The binder covered a stretch of strands, loops and helix on a PemK/MazF family toxin, part of a type II toxin-antitoxin system from the Bacteroidota/Chlorobiota group. All structures and binding effects described here were computed, and none was tested experimentally.

Target sequence: MKKGDIVIVPFPFTDLSSQKRRPACVLLNTKIDVVLAFISTKLYYEPAFSIRLNPSDENGLKRESIIRIDKIVTLDSELVIGKLGEISSNEILELNNKMISCYRLKNYNP

Starting binder, an 88-residue miniprotein: DRALRLLQFLIRQMVDQFKAVVKLWKASGNPDLDAEDLVQIFSRVVQIFLANAEEELEEAEEEELGEDSESEFFDNEEELEEILRRRQ

Co-folded model of the target and the binder:
Amino acid sequence: MKKGDIVIVPFPFTDLSSQKRRPACVLLNTKIDVVLAFISTKLYYEPAFSIRLNPSDENGLKRESIIRIDKIVTLDSELVIGKLGEISSNEILELNNKMISCYRLKNYNP
Amino acid sequence: DRALRLLQFLIRQMVDQFKAVVKLWKASGNPDLDAEDLVQIFSRVVQIFLANAEEELEEAEEEELGEDSESEFFDNEEELEEILRRRQ
């Protein structure tokens, strides 16, 4: 599992008694946990916090989507249900640039 | 009280997001963050979270009302399991 992988994870719910599974993009993988950005089909979110994804065989998505880099979570690596696919090299470059700009990182190359 | 539980949930999400961004900063070559760095990260996380607060609340309520955002990504449990089998 590496940065740019699109994975399925449990989505935290307000009452904690139910969970839904959602796609997410891997931002950082450690030995113990994984930092993820959730993926949404609501394309009207702020473009500065979004990477547009077109559905493809490579990414495994069935609808045009966005990576929401403003909704980041850390999960235990064991909670990852499976891998759908991965984003392209151009999308990785866009991700890097927007992460740096959004969070004012000095460098983003995990 | 429902209002208190929702507030606790939102605060937890903000703390989790802050911790995740700190991990990204450390992985990006900043392993020894000082107090000024941490204040900057927290401030940025709060600004982003507040900018999206109405959307976050709307999404949570949609889930409680039984709207299923999973259907936007796959049609049913069987389809999801088949997709995951092919990718493994």
């Amino acid at each position: 599992m590496k940065k740019g992988d699109i994975v399925i994870v449990p989505f935290p719910f307000t009452d904690l008694s139910s969970q839904k599974r959602r796609p997410a993009c891997v931002l950082l993988n450690t030995k113990i946990d994984v930092v993820l950005a959730f993926i949404s089909t609501k394309l009207y979110y702020e473009p500065a916090f979004s990477i547009r994804l077109n559905p493809s065989d490579e990414n495994g998505l069935k609808r045009e989507s966005i990576i929401r880099i403003d909704k980041i979570v850390t999960l235990d690596s064991e909670l990852v249900i499976g891998k759908l696919g991965e984003i392209s090299s151009n999308e990785i470059l866009e991700l890097n640039n927007k992460m740096i700009s959004c969070y004012r990182l000095k460098n983003y190359n995990p | 009280d429902r209002a208190l539980r929702l507030l606790q949930f939102l605060i937890r999400q903000m703390v989790d997001q802050f911790k995740a961004v700190v991990k990204l900063w450390k992985a990006s070559g900043n392993p020894d963050l000082d107090a000024e760095d941490l204040v900057q990260i927290f401030s940025r996380v709060v600004q982003i979270f507040l900018a999206n607060a109405e959307e976050e609340l709307e999404e949570a309520e949609e889930e409680e009302l039984g709207e299923d955002s999973e259907s936007e990504f796959f049609d049913n449990e069987e389809e999801l399991e088949e997709i995951l089998r092919r990718r493994q």

Each round mutated the parent sequence, the best binder up to that point. Mutated residues belong to the binder, and the partners they contact belong to the target.

## Round 1

Lys23→Asp + Arg87→Asn replaced a lysine salt-bridged to target Asp33 and an arginine hydrogen-bonded to the backbone of Asp57 and Leu84. Predicted binding improved, and both mutations were kept. Asp23 hydrogen-bonded to Thr74, and Asn87 to the backbone of Lys83 and Leu84. Shorter polar groups may have fitted better at either site.

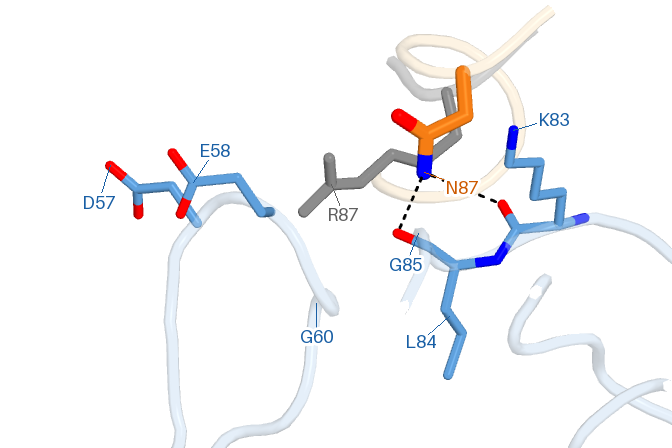
Arg87→Asn near target Asp57, Lys83 and Leu84, with the old side chain gray, the new one orange and the target blue. Dashes in these pictures mark polar contacts in a single prediction; a bond that most other predictions lack is treated as absent in the text.

## Round 2

Gln17→Asn + Glu59→Asp shortened two side chains. Gln17 had bonded to the backbone of target Asp70, while Glu59 paired with Arg68 and Lys71. Predicted binding was stronger, and this became the parent sequence. Asn17 hydrogen-bonded to Tyr103 and the Ile72 backbone; Asp59 reached Lys42, Tyr44 and Tyr45. Either new network could explain the gain.

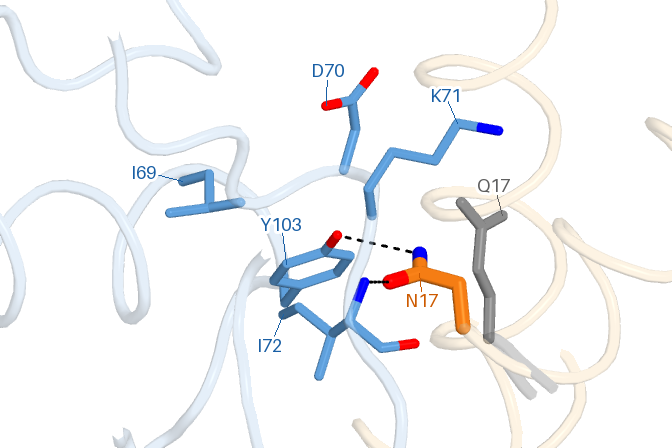
Gln17→Asn beside target Asp70, Ile72 and Tyr103.

## Round 3

Asp23→His + Phe74→Leu altered the partner of target Thr74 and a loop residue that grazed Ile8 and Arg21. Predicted binding was essentially unchanged, so the parent sequence stayed. His23 bonded to Asp33 and lay against Val35 and Thr74, apparently an even trade, while Leu74 touched Ile8.

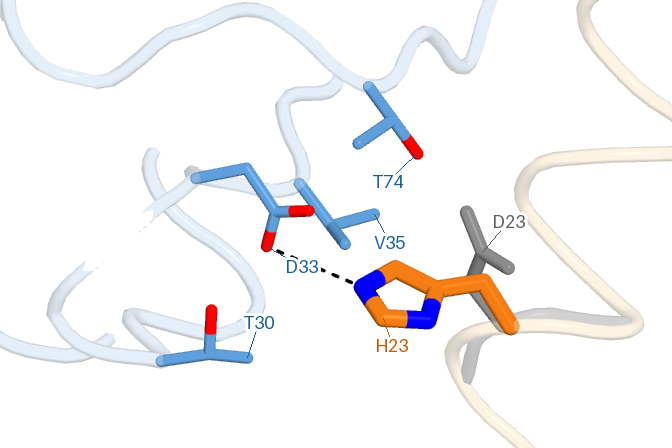
Asp23→His with target Asp33, Val35 and Thr74.

## Round 4

Asn17→Phe + Leu24→Val changed the amide bonded to target Ile72 and Tyr103, and a leucine nestled against Leu27, Leu28 and Val35. Predicted binding fell sharply, and the pair was discarded. Phe17 touched the same partners without hydrogen bonds, and Val24 reached only Leu27. Lost bonding, an underfilled hydrophobic patch, or both were plausible causes.

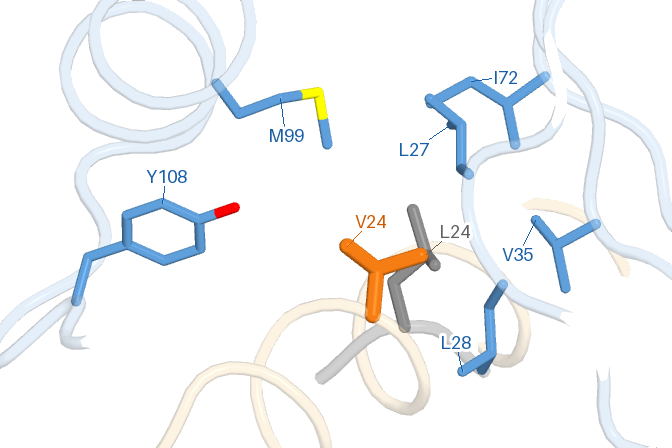
Leu24→Val among target Leu27, Leu28 and Val35.

## Round 5

In Glu56→Arg + Glu72→Ala, the first glutamate had bridged target Arg68 and Lys71 while lying close to acidic Asp70; the second only brushed Thr41 and Arg63. The mutant had weaker predicted binding and was dropped. Arg56 paired with Asp70 but brought positive charge near Arg68, possibly a poor exchange for the earlier salt bridges. Ala72 remained peripheral.

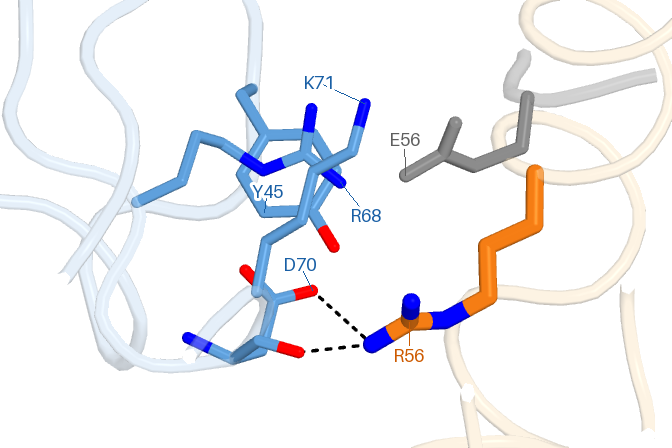
Glu56→Arg near target Arg68, Asp70 and Lys71.

## Round 6

Glu55→Tyr + Glu70→Gln replaced one acid resting on target Tyr44 and Tyr45 and another with no persistent partner. Predicted binding held level, and neither mutation was adopted. Tyr55 kept the same neighbors, and Gln70 bonded to the Arg21 backbone with no evident benefit.

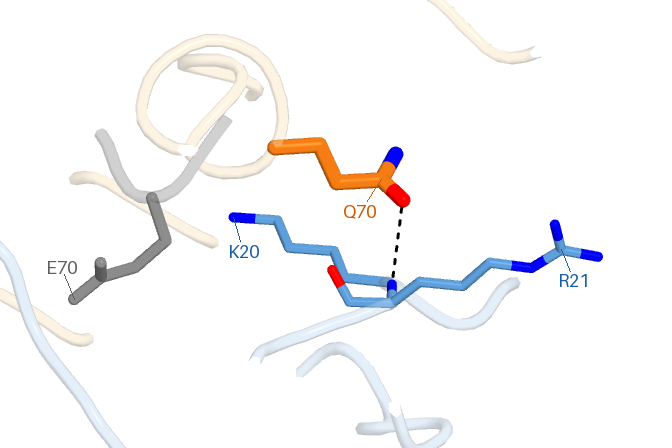
Glu70→Gln near target Lys20 and Arg21, with the old binder overlaid on the new pose.

## Round 7

Gln13→Arg + Glu56→His changed a glutamine contacting target Phe11 and Lys71, and the acid lying between Arg68, Lys71 and Asp70. Predicted binding improved, and both entered the parent sequence. Arg13 lay along Lys71 and bonded to the Ile72 backbone; His56 hydrogen-bonded to Asp70. Histidine, being largely neutral, may have avoided the repulsion that both glutamate and arginine met here, although Arg13 could equally have supplied the gain.

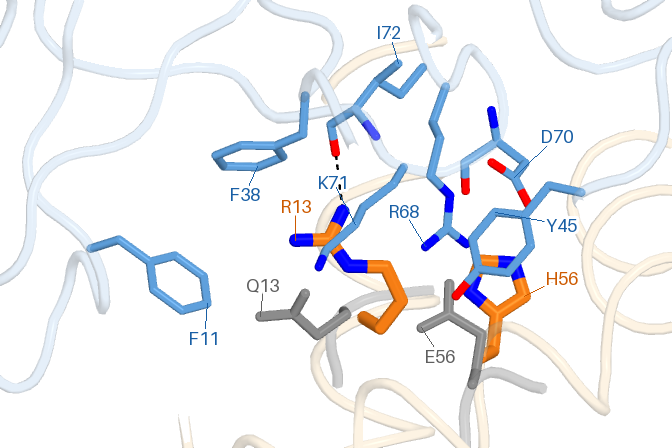
Gln13→Arg + Glu56→His around target Asp70, Lys71 and Ile72.

## Round 8

Ile48→Val + Ser71→Lys trimmed a residue seated on target Phe49, Cys102 and Tyr103 and replaced a serine lacking stable contacts. There was no appreciable change in predicted binding, and the parent sequence stood. Val48 retained all its partners, suggesting the lost methyl group was dispensable. Binder Lys71 found no lasting partner.

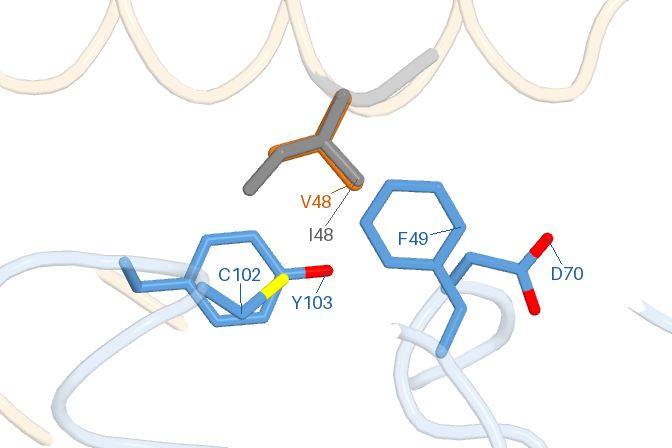
Ile48→Val against target Phe49, Cys102 and Tyr103.

## Round 9

Asn17→His + Ser28→Tyr put rings in place of residues bonded to the target backbone, at Asp70 and Ile72 for the asparagine and Asn107 for the serine. Predicted binding was greatly reduced, and both were rejected. His17 bonded to Tyr103 instead, while Tyr28 engaged Leu27, Tyr108 and Asn109. Binder Arg13 also lost its backbone bond, so the added bulk may have shifted the first helix.

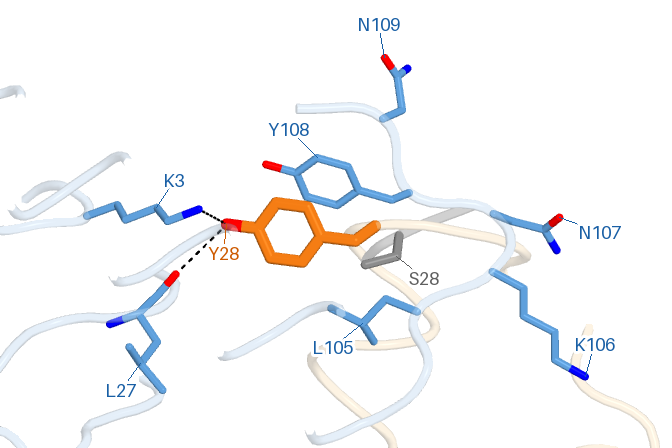
Ser28→Tyr near target Leu27, Asn107, Tyr108 and Asn109.

## Round 10

Leu24→Phe + Asp59→Gln enlarged the leucine on target Leu27, Leu28 and Val35 and neutralized an acid now paired with Arg68 and Lys71. Much weaker predicted binding ruled the pair out. Phe24 kept Leu27 but traded its other partners for Met99 and Leu105, and Gln59 offered only hydrogen bonds in place of salt bridges. Poorer shape and lost charge attraction may both have mattered.

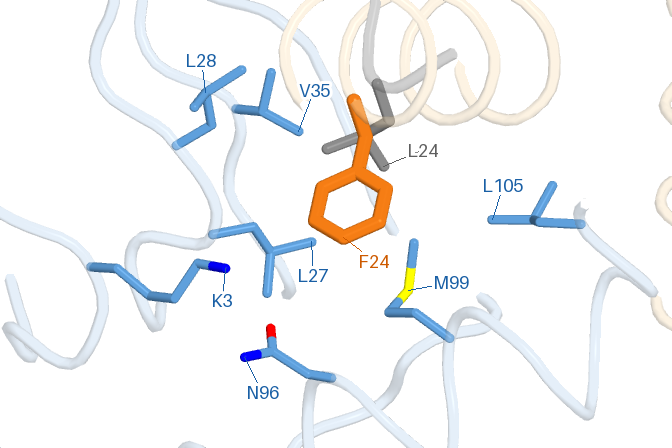
Leu24→Phe among target Leu27, Leu28, Val35, Met99 and Leu105.

## Round 11

Asn17→Asp + Leu24→Ile made near-equal swaps in size, against the target's Asp70 and Ile72 backbone and its Leu27, Leu28 and Val35 patch. Predicted binding was reduced, leaving the parent sequence in place. Asp17 kept only the Ile72 bond, probably because a carboxylate cannot donate to a backbone carbonyl. Ile24, branched closer to its backbone, exchanged Val35 for Tyr108.

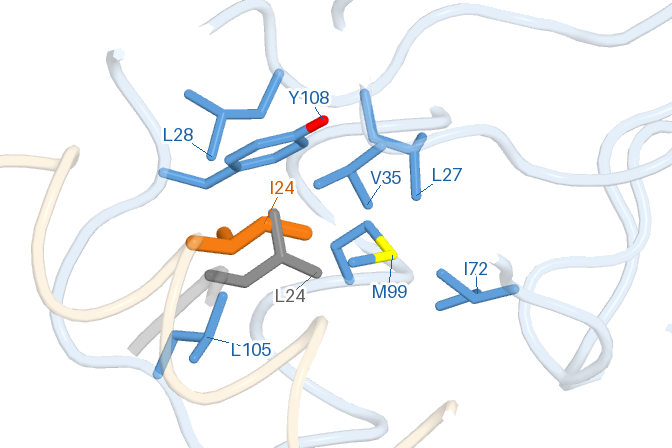
Leu24→Ile with target Leu27, Leu28, Val35 and Tyr108.

## Round 12

Trp25→Phe + Glu77→Asp replaced a tryptophan that touched target Leu105 and bonded to the Tyr103 backbone, and an acid paired with Arg21. With predicted binding unchanged, neither was retained. Phe25 still covered Leu105 and Asp77 kept the salt bridge, suggesting that the indole's hydrogen bond added little.

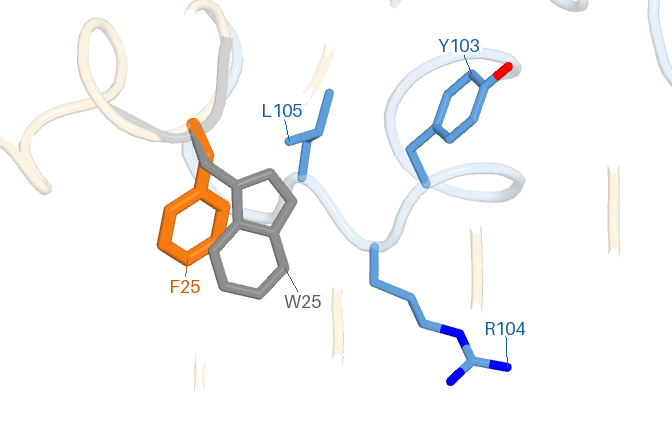
Trp25→Phe beside target Tyr103 and Leu105.

## Round 13

Glu63→Asp + Glu70→Arg altered one glutamate contacting target Phe11 and Lys71 and another that was by now hydrogen-bonded to Ser40 and Thr41. Predicted binding weakened, and the mutations were set aside. Asp63 kept its partners and added Lys20 and Arg22, whereas Arg70 scarcely reached the target. Placing a positive charge near this basic surface was the likelier cost.

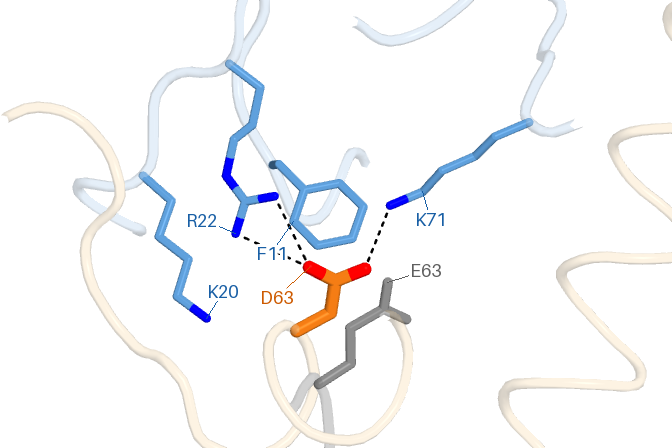
Glu63→Asp near target Phe11, Lys20, Arg22 and Lys71.

## Round 14

Asn30→Tyr + Glu55→Arg + Ser71→Pro changed the partners of target Lys106 and Tyr45, along with the unengaged loop serine. The combination improved predicted binding and became the parent sequence. Tyr30 maintained the Lys106 contact, and Pro71 settled on Thr41 and Arg63, perhaps stiffening the loop. Arg55 lay against like-charged Arg68, which did not obviously explain a gain.

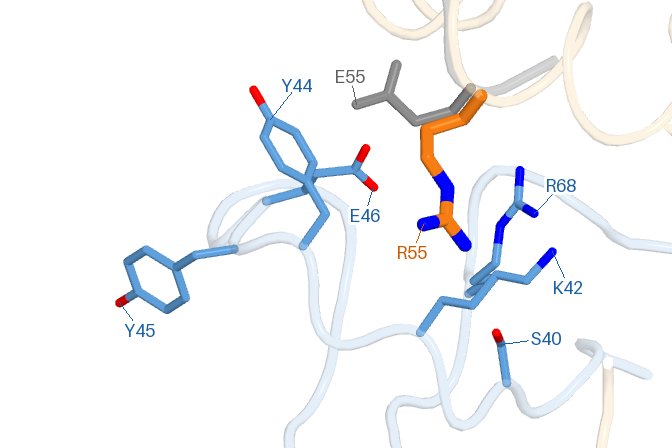
Glu55→Arg near target Tyr44, Tyr45 and Arg68.

## Round 15

Asp16→Ala + Glu72→Pro + Phe73→Gln replaced an aspartate touching target Val73, a glutamate without a regular partner, and a ring resting on Ile8, Arg21 and Leu84. Predicted binding stayed about the same, so none was carried forward. Ala16 and Pro72 made only marginal contact, and Gln73 moved to Pro23. The original contacts appeared replaceable.

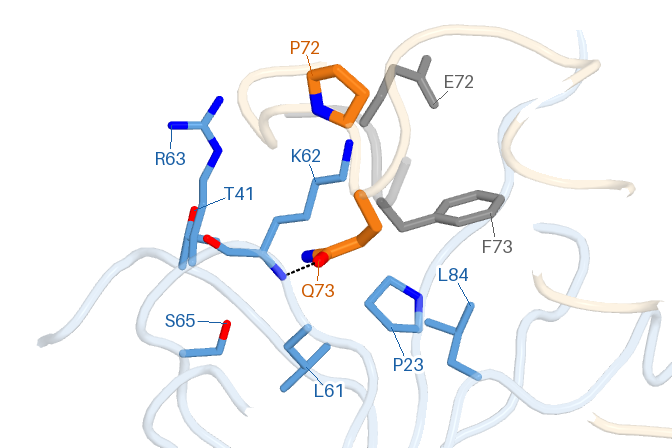
Glu72→Pro + Phe73→Gln near target Pro23, Arg63 and Leu84.

## Round 16

Arg13→Lys + Val21→Leu + Asp23→Glu conservatively changed the residues contacting target Lys71 and Ile72, Tyr103, and Thr74, respectively. Predicted binding declined, and the parent sequence was retained. Lys13 lost its hold on the target, Leu21 stayed on Tyr103, and Glu23 kept Thr74 but approached acidic Asp33. The missing backbone bond and the new repulsion were both plausible penalties.

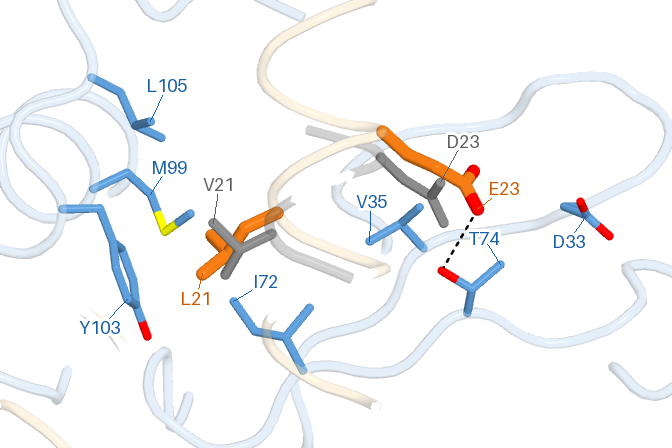
Val21→Leu + Asp23→Glu with target Asp33, Thr74 and Tyr103.

## The resulting design

The best binder came from round 14 and combined the mutations of rounds 1, 2, 7 and 14. Its predicted binding was far stronger than at the start, with a confidently modeled interface.

Final sequence: DRALRLLQFLIRRMVDNFKAVVDLWKASGYPDLDAEDLVQIFSRVVQIFLANAERHLEDAEEEELGEDSEPEFFDNEEELEEILRRNQ

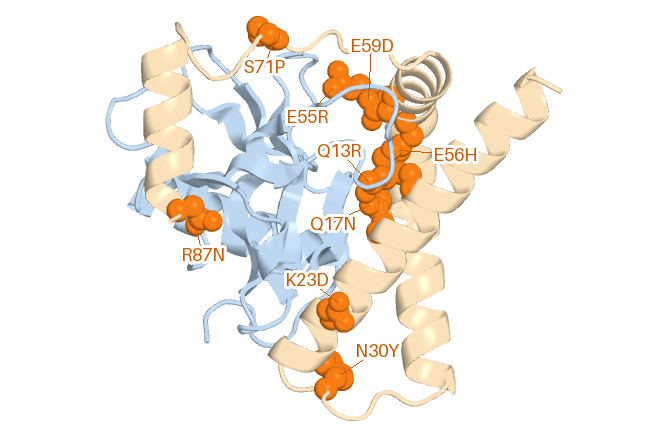
The final complex, with the target pale blue, the binder pale orange and the mutated side chains as orange spheres.

Because mutations always came in groups, individual preferences remained inferences. On the binder's first helix, the predictions favored Arg13 and a small amide, Asn17, bonding to the target backbone around Asp70 and Ile72. They also favored Leu24 on the hydrophobic patch of Leu27, Leu28 and Val35, with Asp23 and a small Ser28 nearby. On the second helix, they favored an aliphatic residue at 48 against target Phe49 and Tyr103, His56 beside Asp70, and an acid at 59 facing Arg68 and Lys71. Tyr30, Arg55, Pro71 and Asn87 accompanied gains, while binder positions 25, 73 and 77 tolerated change.

Designs with weaker predicted binding suggested what to avoid in the binder: rings or an acid at 17, valine, isoleucine or phenylalanine at 24, a bulky ring at 28, lysine at 13, glutamate at 23, loss of charge at 59, and arginine at 56 or 70.